The target is an FeS cluster biogenesis domain-containing protein from Butyrivibrio.

Target sequence: MHKLKELENNLLNYMFEADFMDKNILVKQAEESVITTLYEEGVITIKFSNLQGDIYPHSVRVPIEMRAFQEESAPIVFMLHVINGYLDELEIFSADGSTINVDNISLDKLEYVIDPEVSCDN

Starting minibinder: MTKEEIKEVVEEIKDILKEDAKVGEKLIPYEVALDKFLKHIERKPDSPAEPKIIAVIDSLMYLVNEEAKEKLKEIKKKVKEKLQ

Co-folded model of the target and the binder:
Amino acid sequence: MHKLKELENNLLNYMFEADFMDKNILVKQAEESVITTLYEEGVITIKFSNLQGDIYPHSVRVPIEMRAFQEESAPIVFMLHVINGYLDELEIFSADGSTINVDNISLDKLEYVIDPEVSCDN
Amino acid sequence: MTKEEIKEVVEEIKDILKEDAKVGEKLIPYEVALDKFLKHIERKPDSPAEPKIIAVIDSLMYLVNEEAKEKLKEIKKKVKEKLQ
Repeated sequence: MHKLKELENNLLNYMFEADFMDKNILVKQAEESVITTLYEEGVITIKFSNLQGDIYPHSVRVPIEMRAFQEESAPIVFMLHVINGYLDELEIFSADGSTINVDNISLDKLEYVIDPEVSCDN
Repeated sequence: MTKEEIKEVVEEIKDILKEDAKVGEKLIPYEVALDKFLKHIERKPDSPAEPKIIAVIDSLMYLVNEEAKEKLKEIKKKVKEKLQ
């Protein structure tokens, strides 16, 4: 377990660029968290623990999903999981199950999917 | 979703890809990709499958013909109905 490293912070900062309800609660949880990063075939999991701060007041499991389009391969998908009001994990996978090289992820072309229950748009 | 429902959706997606001439020679690689995706879901039983299935369907929208897009949208709608 360790505090967020530069890579994980960068990925989270990109996800928190999305405009969804009460995201600052999750930003503060992430800043104070301890993480464990697990590498499995085709999946990277950033697991959050030692979370403190305000409870996220929505029951949505995945409030924000980010898709990073790669030039000649399937998009890389980032899902931010919230359980019982606290960050649980950032799940990262290629849509085609390919192994991910985190140093080569292109973040030039992004799409955000916000759960309707926490969308700021009416 | 149950494990059996997830497998049925994956097979339905494969059937859609088999019928899409635009997929063509990439059919086998996409079928392999979908099998890897199923293993990914099975390795994380505590993570809900529905958002992952939706993300994969949406990723396929850039690769398939218009008829396949409409069929995939129907699957996506069914999967969304199972979200809380």

All structures and binding outcomes here come from computation, and none has been measured.

## Mutant 1: position 36

On this prediction, swapping K to Y at position 36 makes binding no different. The binder's K36, in helix 2, rests against target G97, whereas the tyrosine only grazes G97 and E41. Binder Y30 picks up target D96, which may offset the loss. The starting design remains the parent sequence.

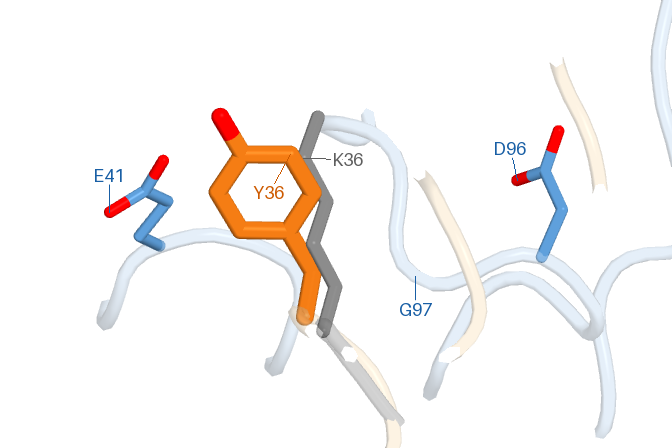
K to Y at position 36 beside target E41, D96 and G97, with the old side chain gray, the new one orange and target residues blue. Dashes in these pictures mark polar contacts in a single prediction; the text goes by what most predictions agree on, which may be fewer bonds.

## Mutant 2: positions 40 and 52

If I had to sum up the prediction for H to N at position 40 plus K to R at position 52 in a word, it'd be worse. In the parent, binder H40 (helix 2) lies against target V43 and F93 and hydrogen-bonds to E91. Binder K52 (helix 3) runs along M79 and F93 and forms a salt bridge with the same glutamate. The mutant cannot be placed reliably on the target. Disturbing both of these partners of E91 may be too much, though neither swap can be blamed alone.

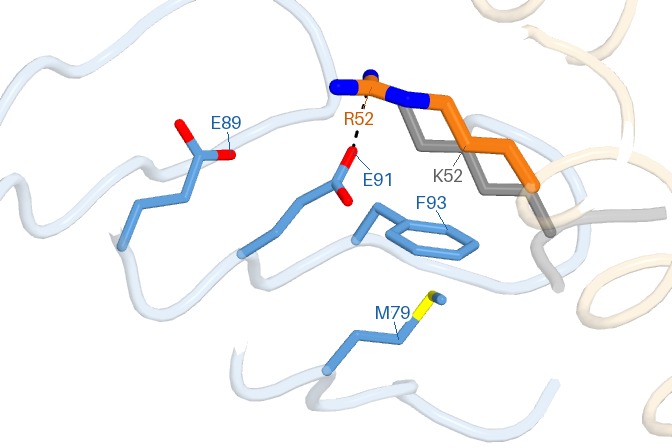
K to R at position 52, with target M79, E89, E91 and F93.

## Mutant 3: position 46

Introducing D to N at position 46 is expected to leave binding intact. This binder loop residue hydrogen-bonds to target R61 through its backbone, which asparagine does equally well. Binder K36 and R43 lose their contacts with target G97 and E41 at no apparent cost. The parent stays.

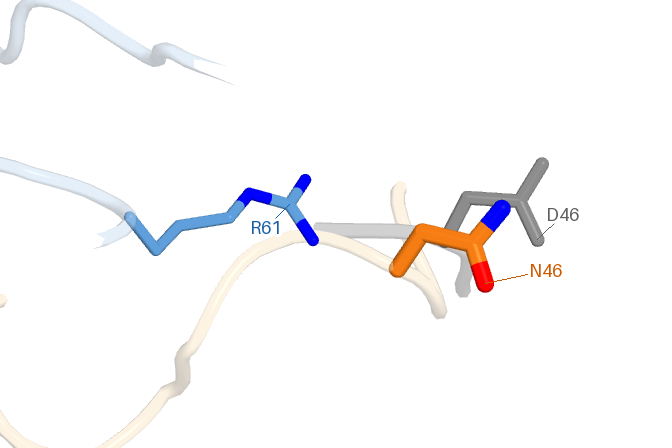
D to N at position 46, with target R61.

## Mutant 4: positions 33 and 40

Against the target, A to G at position 33 with H to R at position 40 makes for an essentially unchanged binder in the model. The binder's loop residue A33 touches target D96, which glycine hardly reaches. R40 keeps the histidine's contact with target V43 but not those with F93 and E91. Several other contacts fade while binder Y30 gains D96, so losses and gains may cancel. Neither swap is kept.

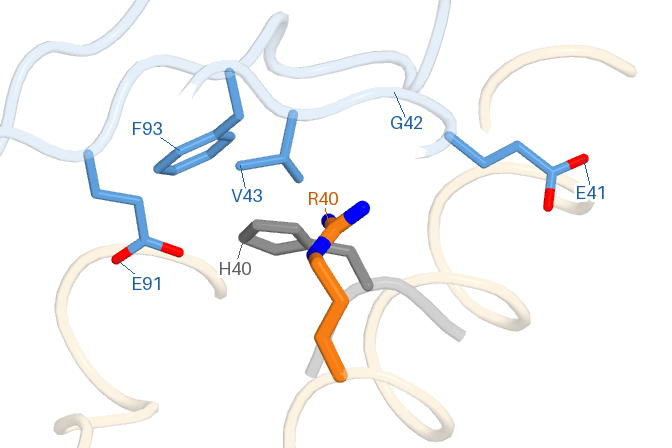
H to R at position 40, with target E41, G42, V43, E91 and F93.

## Mutant 5: positions 46 and 62

What D to E at position 46 and Y to H at position 62 do to predicted binding is leave it as is. Binder E46 retains the backbone bond to target R61 but brings its negative charge near E89, possibly balanced by a new salt bridge from binder K36 to target E41. In helix 3, Y62 only brushes target F69 and E111, so little is lost when histidine makes no lasting contact. The parent is unchanged.

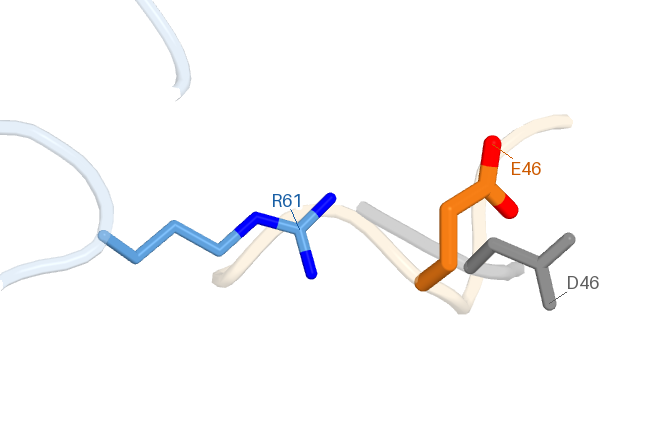
D to E at position 46, with target R61.

## Mutant 6: positions 43 and 44

Introducing R to G at position 43 and K to A at position 44 decreases the binder's predicted affinity. Binder R43, at the end of helix 2, hydrogen-bonds to the backbone of target E41. K44, in the following loop, bonds to target T45 and forms a salt bridge with E89. Without them, no trustworthy bound arrangement emerges, plausibly because this acidic surface needs positive partners.

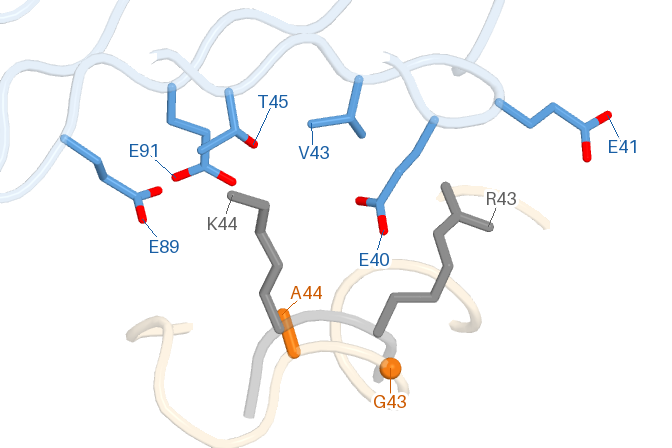
R to G at position 43 and K to A at position 44, laid onto the parent's pose, with target E40, E41, V43, T45, E89 and E91.

## Mutant 7: position 47

On this prediction, S to H at position 47 makes no real difference to binding. The loop serine hydrogen-bonds to target E91, while histidine bonds to E89 and leans on H81. With binder H40 also losing target F93, this looks like an even trade, and the serine stays.

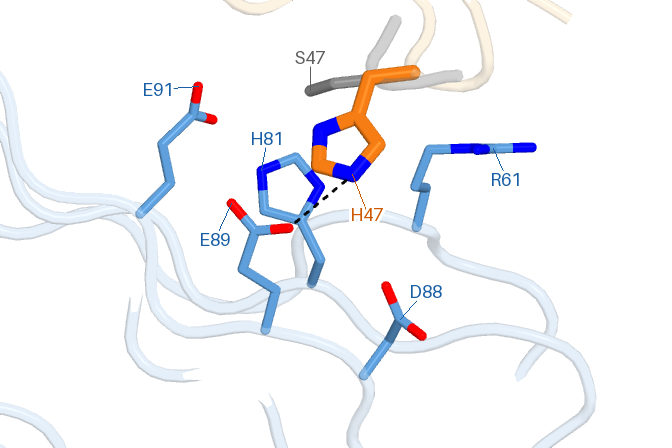
S to H at position 47, with target R61, H81, D88, E89 and E91.

## Mutant 8: position 58

In a word, the predicted effect of D to E at position 58 is better. Both acids, on binder helix 3, lie against target R67 and form a salt bridge with it. Glutamate's extra reach and greater helix propensity might help, but the contacts themselves don't explain the gain. This becomes the parent sequence.

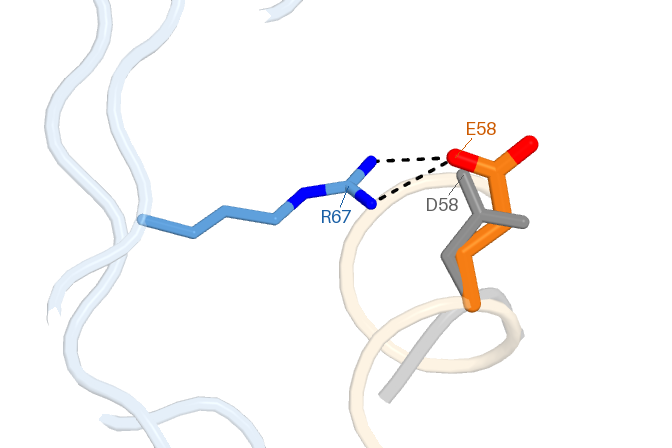
D to E at position 58, with target R67.

## Mutant 9: positions 33 and 34

Introducing A to K at position 33 and L to Y at position 34 is predicted to raise binding. Where alanine simply touches target D96, lysine adds a salt bridge to it, contact with G97 and a hydrogen bond to S98. Binder L34 meets D96 backbone to backbone, while Y34 rests against it and hydrogen-bonds to the backbone of target A95. The two loops appear to mesh more closely, and both swaps carry forward.

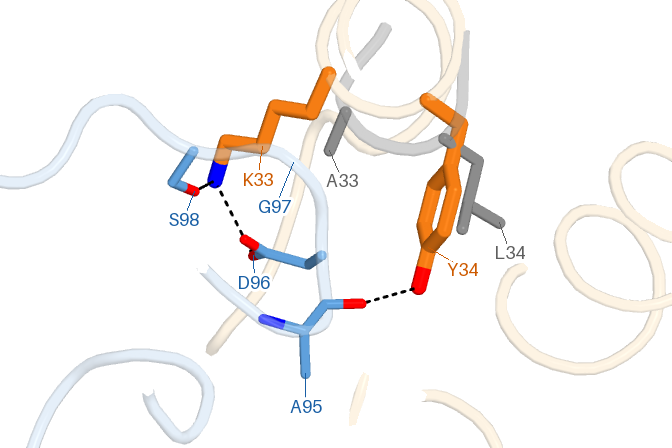
A to K at position 33 and L to Y at position 34, with target A95, D96, G97 and S98.

## Mutant 10: position 37

Against the target, F to Y at position 37 makes for a worse binder in the model. Either ring, on helix 2, sits against target F93, but binder P48 loses target R61 in the mutant. The added hydroxyl may be unwelcome at a greasy contact, so phenylalanine stays.

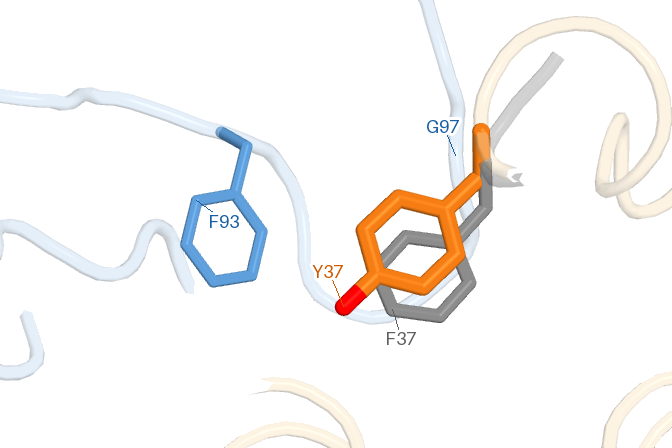
F to Y at position 37, with target F93 and G97.

## Mutant 11: position 33

What K to G at position 33 does to predicted binding is strengthen it. The lysine's bonds to target D96 and S98 vanish and glycine only skims that loop, while binder L63 gains target P75. Glycine may let the binder loop settle more comfortably, although it brought no net gain alongside R40 in mutant 4. The result suggests that Y34 was the useful half of mutant 9. G33 joins the parent.

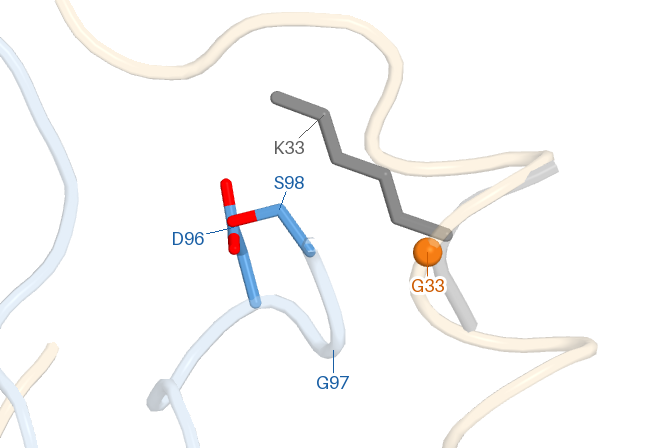
K to G at position 33, with target D96, G97 and S98.

## Mutant 12: positions 32 and 62

Introducing V to N at position 32 and Y to K at position 62 increases the binder's computed affinity. Neither residue at loop position 32 holds onto the target. Binder Y62 by now touches target F69 and hydrogen-bonds to E111, and lysine keeps F69 while turning that bond into a salt bridge. The charge pairing is a plausible cause, though it isn't tested alone. Both swaps are kept.

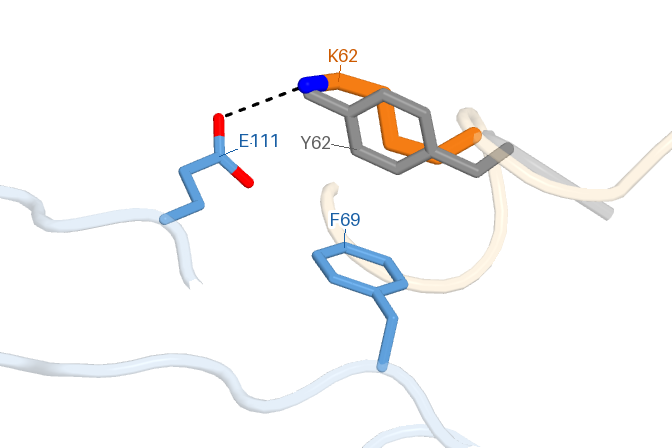
Y to K at position 62, with target F69 and E111.

## Mutant 13: position 48

On this prediction, P to H at position 48 makes binding weaker. The binder's proline nestles against target R61, whereas histidine finds no stable partner, and binder R43 also slips off target E40. Proline's rigid ring probably helps shape this loop, and it stays.

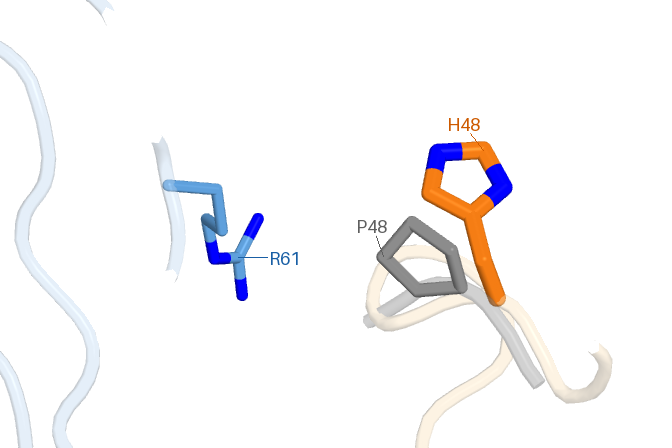
P to H at position 48, with target R61.

## Mutant 14: positions 34 and 44

I'd sum up the prediction for Y to F at position 34 plus K to Y at position 44 as much worse. Binder F34 still touches target D96 but has no hydroxyl for the A95 backbone. Y44 hydrogen-bonds to target E40, giving up the lysine's bond to T45 and its salt bridges with E89 and E91. Either loss could matter, though this and mutant 6 both fit a need for K44.

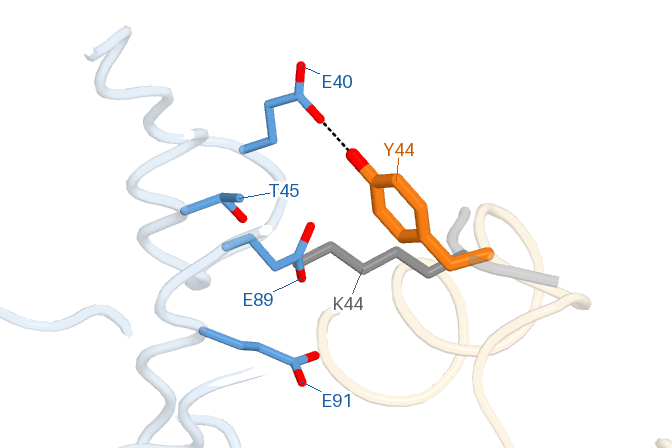
K to Y at position 44, with target E40, T45, E89 and E91.

## Mutant 15: positions 27 and 56

Introducing L to A at position 27 and V to I at position 56 is expected to raise binding. Trimming the binder's loop leucine removes its contact with target A74, but neighboring I28 gains S73. On helix 3, valine touches target A95, while the larger isoleucine also reaches F93. Fuller hydrophobic packing could explain the gain, as could the loop's adjustment. The pair enters the parent sequence.

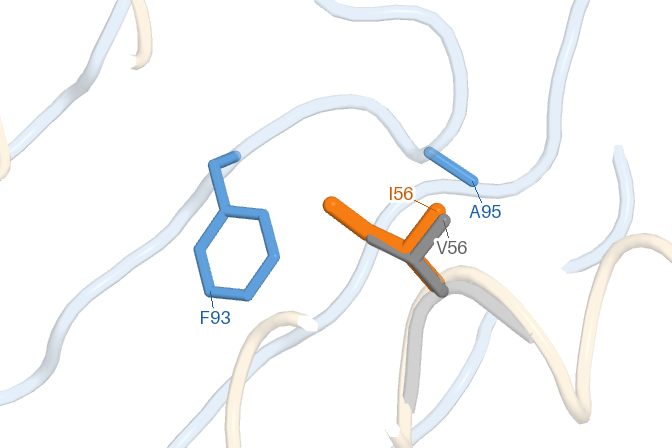
V to I at position 56, with target F93 and A95.

## Mutant 16: position 48

Against the target, P to E at position 48 makes for a far worse predicted binder. Glutamate might seem a natural partner for target R61, yet it makes no sustained contact. As with histidine, I suspect the loop misses proline's shape.

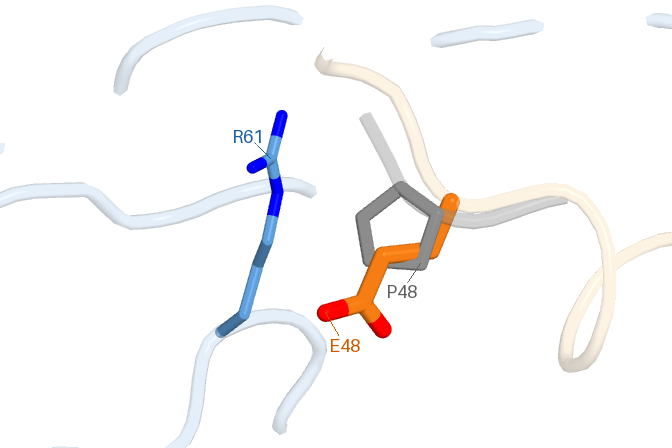
P to E at position 48, with target R61.

## Mutant 17: positions 30 and 55

What Y to N at position 30 and A to R at position 55 do to modelled binding is weaken it sharply. In the parent, the binder's loop residue Y30 covers target D96, and A55 on helix 3 fits against V77. The mutant has no dependable docked position. Arginine may be too bulky here, but the lost ring could also contribute.

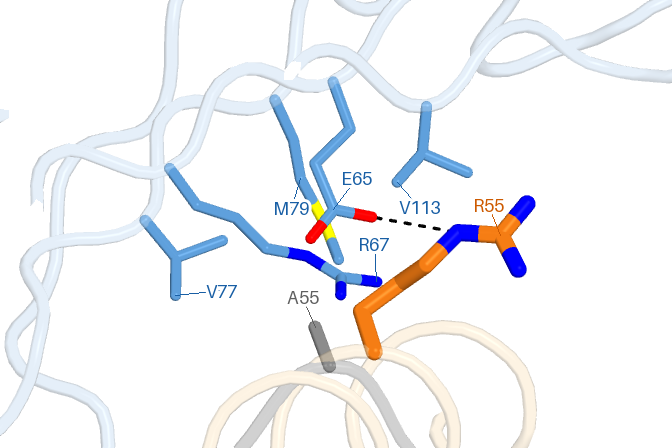
A to R at position 55, with target E65, R67, V77, M79 and V113.

## Mutant 18: positions 46 and 52

Introducing D to W at position 46 and K to M at position 52 greatly decreases predicted affinity. Binder W46 loses the backbone bond to target R61. M52 still lies along target E91 and F93, but loses M79 and cannot form the salt bridge. Binder F37 also leaves F93, and a new salt bridge from binder K26 to target E72 does not make up for it all. The two swaps' shares can't be separated.

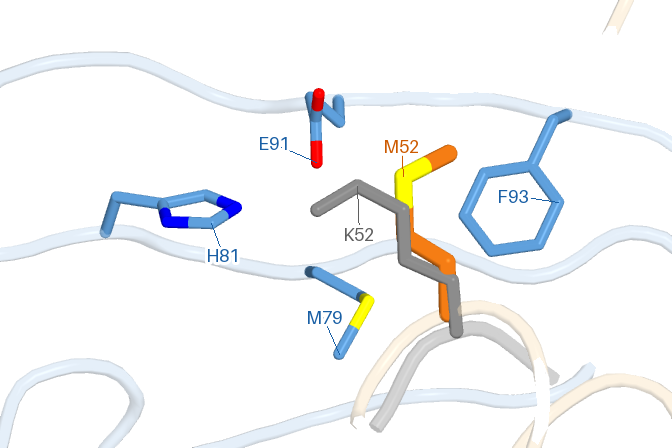
K to M at position 52, with target M79, H81, E91 and F93.

## What the target wants

The best design is mutant 15, predicted to bind far better than the start and with a confidently modelled interface: MTKEEIKEVVEEIKDILKEDAKVGEKAIPYENGYDKFLKHIERKPDSPAEPKIIAIIESLMKLVNEEAKEKLKEIKKKVKEKLQ

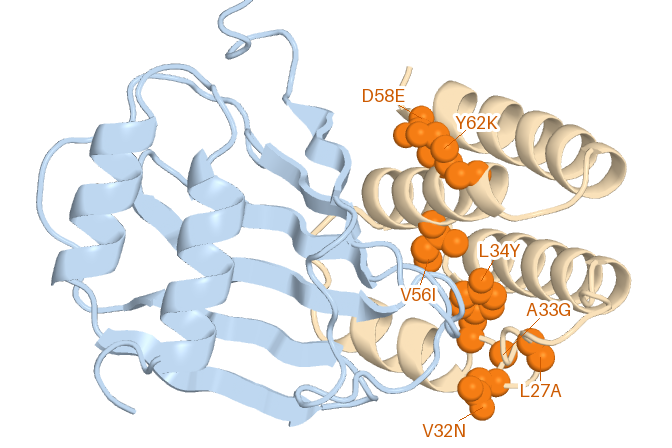
The final complex, with the target pale blue, the binder pale orange and side chains that differ from the start as orange spheres.

The predictions favor a hydrophobic center, with binder F37 and I56 against target F93, a small A55 against V77, and L63 against F69 and P75. Around it they favor matched charges: binder K44 for target E89, K52 for E91, K62 for E111 and E58 for R67. In the binder's loops, they favor Y34 with its hydroxyl on the target's A95 backbone, glycine over lysine at 33, and proline at 48 against target R61.

Positions 36 and 47 tolerate the swaps tried, and 46 accepts asparagine or glutamate. The predictions argue against replacing P48 or adding a hydroxyl at 37. On the less certain evidence of paired swaps, they also argue against removing the lysines at 44 and 52 or putting bulk at 46 and 55.